Side-chain swaps in a nanobody against an archaeal Nmd3 domain

The target is an Nmd3 N-terminal domain-containing protein from a Candidatus Woesearchaeota archaeon: MTLYANDQYFEAKLQLRPNNKEVLDFVYAQIENRNDCLIAKEEKLKTGIDLYLTSQKFTQILGRRLKKKFGGIMILSRSLYGVNRMTSKKVYRVTVLFRLEKKDI

The starting binder, and first template, is a 119-residue nanobody: QVQLVESGGGLVQAGGSLRLSCTASGRTLSIARGAWFRQAPGKEREFLATVRFLYGITYYMDSVKGRFTISRDKGKNTVYLQMDSLKPEDTAVYYCTAVFLYDLDYKYWGQGTQVTVSS

Backbone model:
């Protein structure tokens, strides 16, 4: 069993578009400096990178920090993942898309 | 109860090299992910690099890419940081962190080891 085989423990996805080292460095620094958010899995795509994170709340905060620092577009979506049978509480997954915009000229 | 213990710090001339080690002791849980940070006096803590233990997948910040190499030894439950081409601005306390397999909700921190690079 691998760490990636346990990625069902993530609570959020952060999608970064396009691949950009400065953006990714910022994201890694923001997450790694906390004790309450971990990167469960990374998925590199031709168009960017997806990070699977263990904190819904911080993923949303991070999306806002990305937009503030770099500009661009942030899109938040939430989806029902299931219902906890012990508590009857709904379980959600959050996806934050951050799209870095090209410099205009 | 788990403790992370860093070693390998010290004084070195500019251009020199050091190898830091960080070993988990106590409980038998295996490290899933290790990382290194540093903090210079009067500065904020800086993330440097991380390694996933299973396949050795790494990520480096630009500030250390090409000079520092993070690695791990699963059998020894140890994270390493090889630091080459050291500069005076690398002077800092270096901290390791670890996340353990099947205890993925908590990041453990070492106490730090001093690295001093003289010109």

The site includes a target helix bearing K21, L24, D25, Y28, E32 and N33, then a loop through N35, L38 and I39. The binder meets it with all three CDRs and several framework residues. Numbering is sequential along each chain. Swaps are always in the binder, and the best design so far serves as the template. Every structure and every effect on binding is a computational call, not a measurement.

With Y59L in CDR2 and L104R in CDR3, the complex is predicted to form far less readily. In the template, Y59 hydrogen-bonds to target K21 and D25 and lies against L24 and Y28, while L104 touches target L3. Leucine offers no polar tip and arginine puts charge at a hydrophobic contact, but without a reliable pose neither can be singled out.

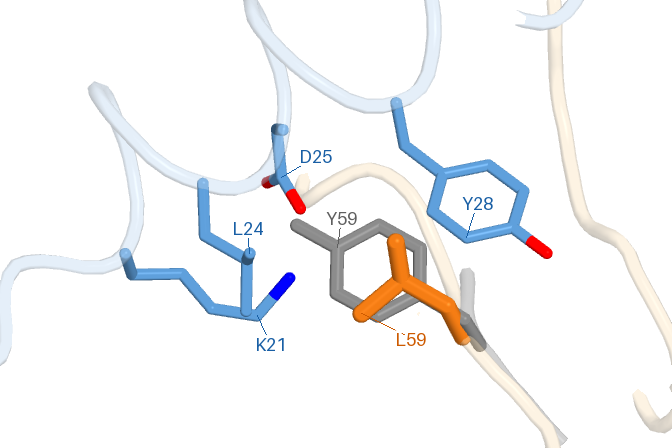
Y59L near target K21, L24, D25 and Y28, with the old side chain gray, the new one orange and target residues blue. Throughout, dashed lines are the polar contacts of just the one model drawn; the description keeps to bonds found in a majority of the models.

The next design pairs I57L with Y59F, both in CDR2, and predicted binding worsens sharply. I57 has no regular contact to lose, and phenylalanine is tyrosine without its hydroxyl. The model cannot place this binder confidently, which suggests that the hydroxyl matters, though I57L may contribute.

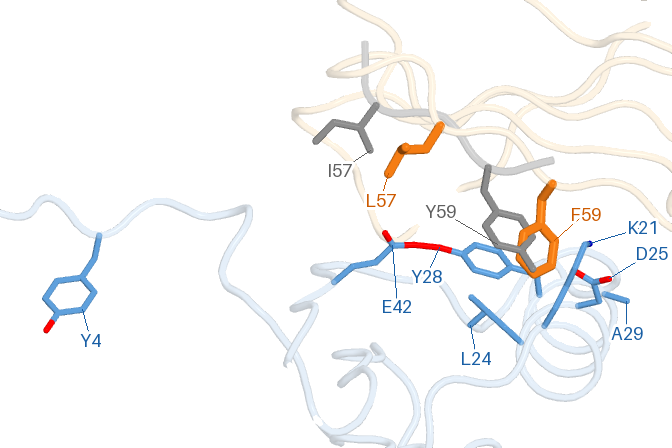
Y59F and I57L near target K21, D25, Y28 and E42.

Carrying L54Y and Y59S in CDR2, the binder is expected to be greatly impaired. No dependable pose emerges. L54 sits clear of the target, while serine at 59 keeps a hydroxyl but probably lacks the reach and packing surface of tyrosine.

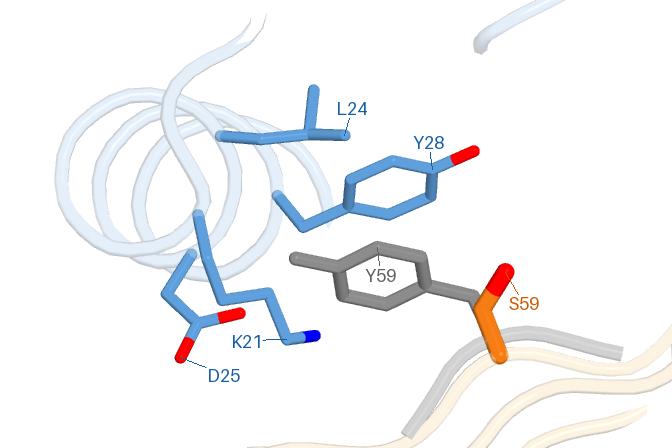
Y59S overlaid on the template pose near target K21, L24, D25 and Y28.

With I57E and K107N, the modelled complex forms much less readily, and its geometry is uncertain. K107, in CDR3, pairs with the charge of target E32 and hydrogen-bonds to the backbone of E32 and R34. Asparagine cannot make that salt bridge, and I57E adds acid near an already acidic site.

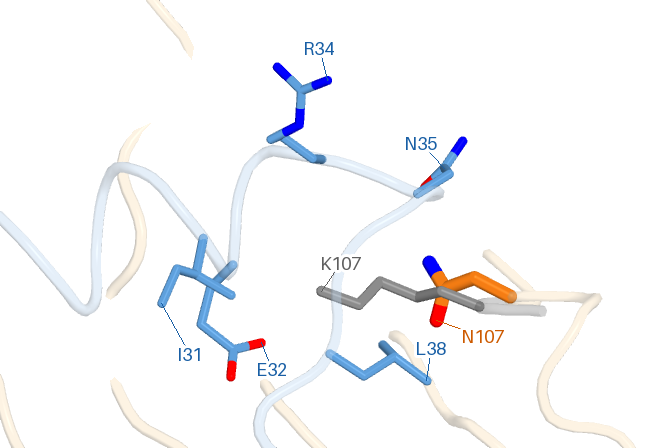
K107N overlaid on the template pose near target E32, R34 and N35.

For R33A in CDR1 with Y59H, computed binding worsens. A33 gives up the arginine's hydrogen bond to the target I39 backbone, and binder R52 loses its own bond there. H59 still rests on target L24 and Y28 and bonds to D25, but not K21. A polar ring seems a partial substitute for tyrosine.

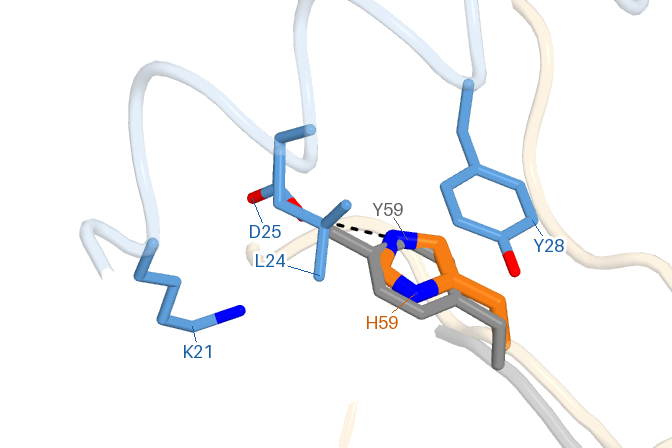
Y59H near target K21, L24, D25 and Y28.

Bearing R52Q and Y59K, the binder is predicted to be severely impaired, with no settled position. R52, in CDR2, hydrogen-bonds to the backbone of target I39 and A40 in the template. Lysine at 59 might suit target D25, but it has no ring and brings like charge toward K21.

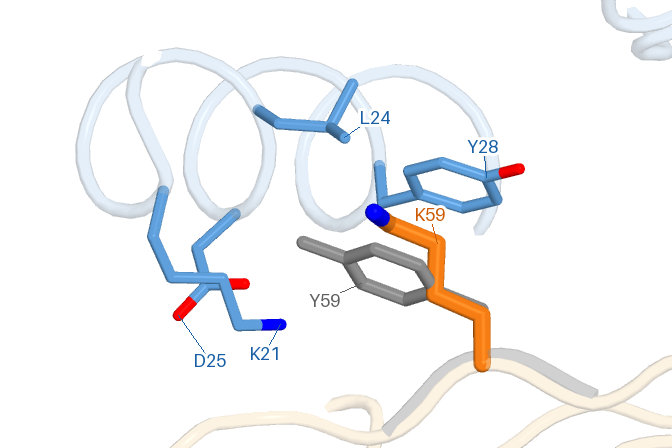
Y59K overlaid on the template pose near target K21, L24, D25 and Y28.

With R33I and V99S, the complex is expected to form far less readily. Isoleucine cannot supply the side-chain hydrogen bond to target I39, and serine shrinks the hydrophobic surface that V99, in CDR3, presents to target L38. Both plausibly loosen the hold on this loop, although the pose is too uncertain to tell.

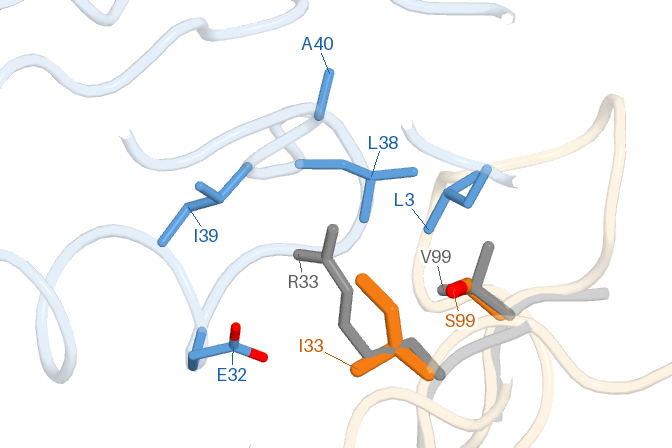
R33I and V99S overlaid on the template pose near target L38, I39 and A40.

For L54I with Y102L in CDR3, predicted binding improves. Neither residue at 54 makes steady contact, and L102 drops the tyrosine's contact with target M1. Binder T50 now rests against target E32, but the contacts do not clearly explain the gain. Both swaps are carried into the new template.

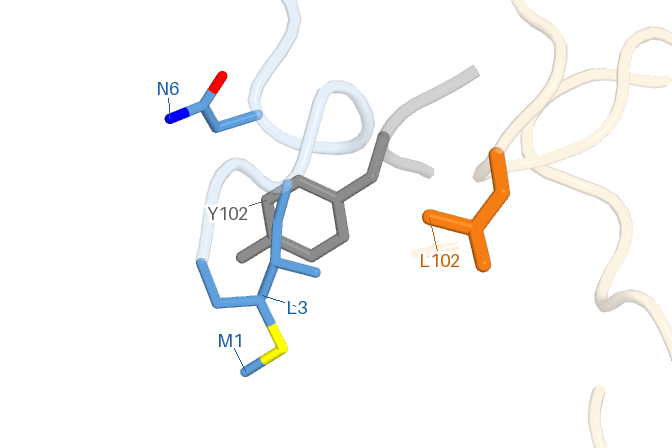
Y102L near target M1, L3 and N6.

Carrying V99T and D105S in CDR3, the binder is heavily impaired in the prediction. T99 still meets target L38, and position 105 stays peripheral, but the binder shifts. Its R33 loses the salt bridge to target D7 and the packing on L38 seen in the current template, and T50 leaves E32. Threonine's polarity may sit poorly against the leucine.

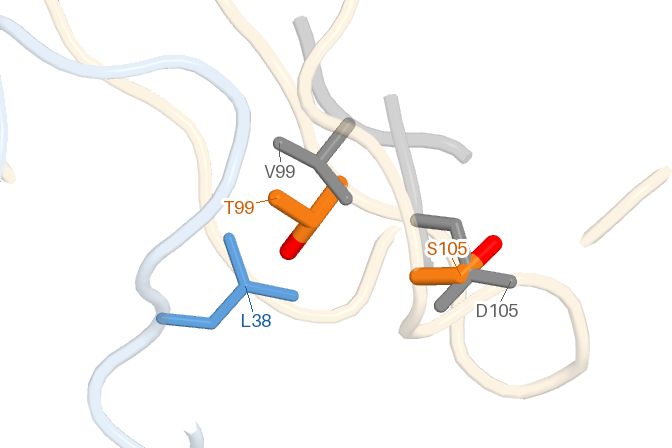
D105S and V99T near target L38.

With R33N and L104F, the modelled complex forms much less readily. N33 of the binder only grazes target E32, abandoning the arginine's contacts with D7, L38 and I39. F104 packs against target Y9 and L38 more fully than leucine did. Binder T50 gains a hydrogen bond to E32, and D62 trades its bond to D25 for a salt bridge with K21. These gains apparently do not cover the losses.

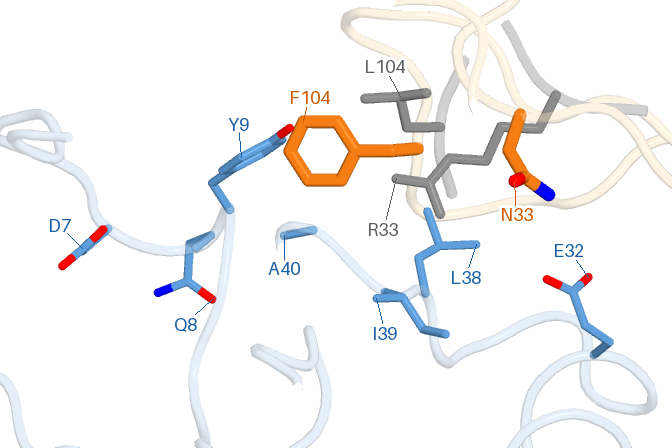
R33N and L104F near target D7, Y9, E32, L38 and I39.

When R33I is combined with Y59S, expected binding worsens greatly and no trustworthy pose remains. The pair removes both the charged side chain at the target's I39 loop and the ring on its helix, so either could account for the result.

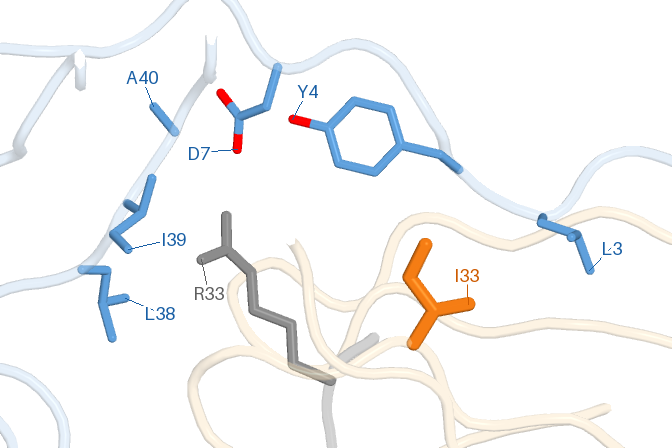
R33I near target D7, L38, I39 and A40.

Bearing R52H and V99L, the binder is predicted to be far weaker. In this template R52 pairs with target D7 as well as bonding to the I39 and A40 backbone. Histidine is shorter and mostly neutral, while leucine may crowd target L38. The model finds no firm placement to distinguish these possibilities.

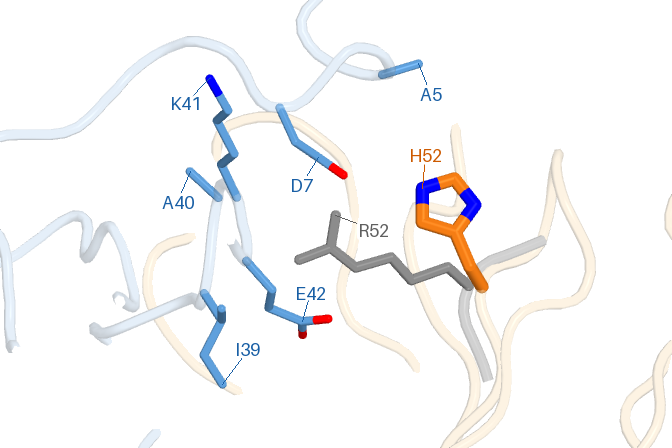
R52H overlaid on the template pose near target D7, I39, A40 and E42.

With V99M and L104V, the complex is computed to form far less readily, and its arrangement is unresolved. L104 only brushes target A5, D7 and L38, so the longer methionine against L38 is the likelier problem. Hydrophobicity alone may not suffice at 99.

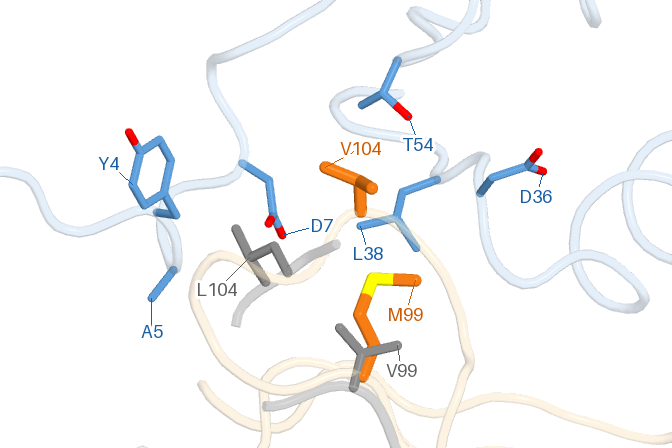
L104V and V99M overlaid on the template pose near target A5, D7 and L38.

For Y106N with K107S, both in CDR3, predicted binding falls steeply, leaving no credible pose. Y106 merely skims target N35, whereas K107 supplies the salt bridge to E32. As with asparagine, a short neutral residue at 107 probably leaves that acid without its partner.

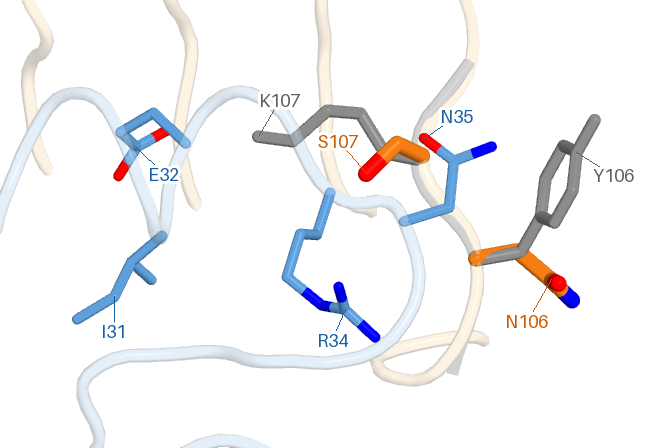
K107S and Y106N overlaid on the template pose near target E32, R34 and N35.

Carrying Y59R and D105W, the binder is expected to be badly impaired and cannot be placed reliably. Arginine replaces the ring on target L24 and Y28 with positive charge near K21. Tryptophan adds considerable bulk where D105 has only a glancing contact with target N35.

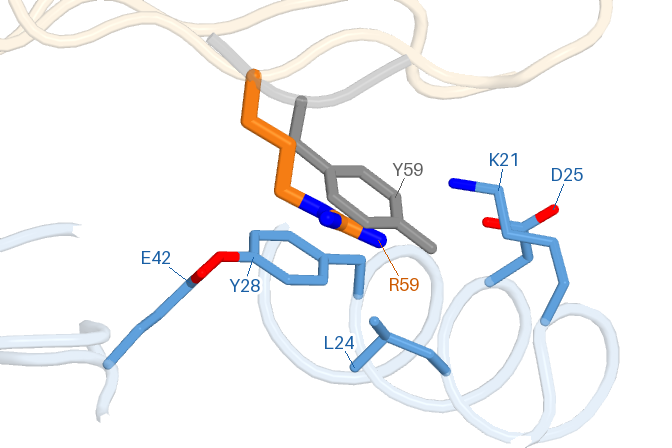
Y59R near target K21, L24, D25, Y28 and E42.

With R52L and Y59L, the predicted complex forms much less readily, again without a dependable pose. Neither leucine side chain can hydrogen-bond, as R52 does to the target's I39 and A40 backbone and Y59 does to K21 and D25.

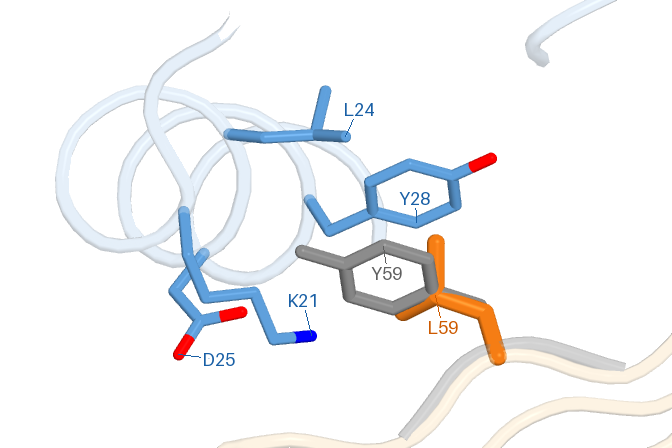
Y59L overlaid on the template pose near target K21, L24, D25 and Y28.

For R52N with D105S, computed binding improves. N52 gives up the arginine's bonds and lightly touches target A40 and E42, while S105 stays at the margin near N35 and L38. Binder R33 leaves target D7 and L38 to pack on I39 and pair with E42. Binder I57 also meets E42, and R45 loses its bond to target N33. The smaller residue at 52 may free R33 to move, but neither swap is tested alone. Both are kept. Arginine at 52 is therefore dispensable here, and the earlier losses involving 52 or D105S may owe much to the accompanying swaps.

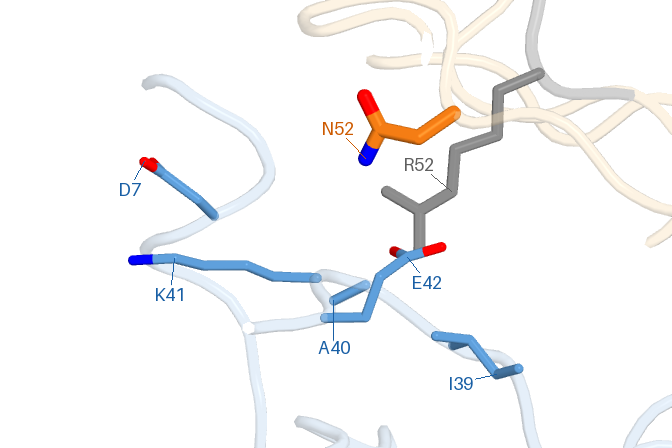
R52N near target D7, I39, A40 and E42.

The best design overall carries R52N, L54I, Y102L and D105S, and is predicted to bind far better than the start, with a confidently modelled interface: QVQLVESGGGLVQAGGSLRLSCTASGRTLSIARGAWFRQAPGKEREFLATVNFIYGITYYMDSVKGRFTISRDKGKNTVYLQMDSLKPEDTAVYYCTAVFLLDLSYKYWGQGTQVTVSS

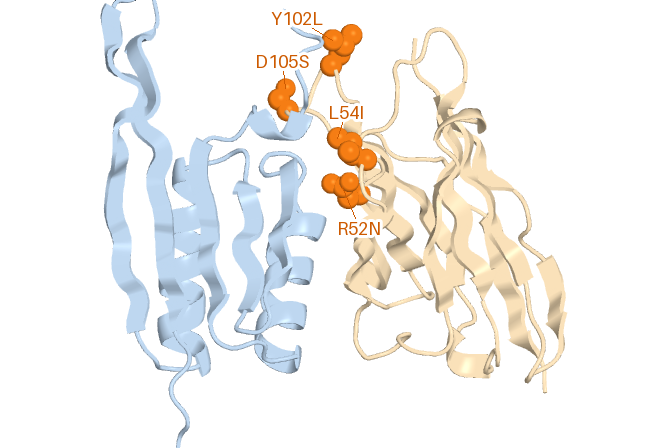
The whole final complex, with the target pale blue, the binder pale orange and side chains that differ from the start as orange spheres.

The predictions favor keeping binder Y59, whose ring covers target L24 and Y28 while it hydrogen-bonds to K21 and D25. They favor long, positive side chains at binder 33, for target E42 and the I39 backbone, and at 107, for E32 and the neighboring backbone. Valine at 99 appears to have the size and hydrophobicity that suit target L38. Framework F37, F47, Y60, M61, D62 and W109 complete the hold from target K21 to N35, though no swap probes them.

There seems to be more freedom at binder 52, 54, 102 and 105, where the best design uses modest, uncharged side chains. Since every swap comes in a pair, these preferences remain inferences. The predictions argue against removing the ring or hydroxyl at 59, neutralizing 33 or 107, and making 99 larger or more polar.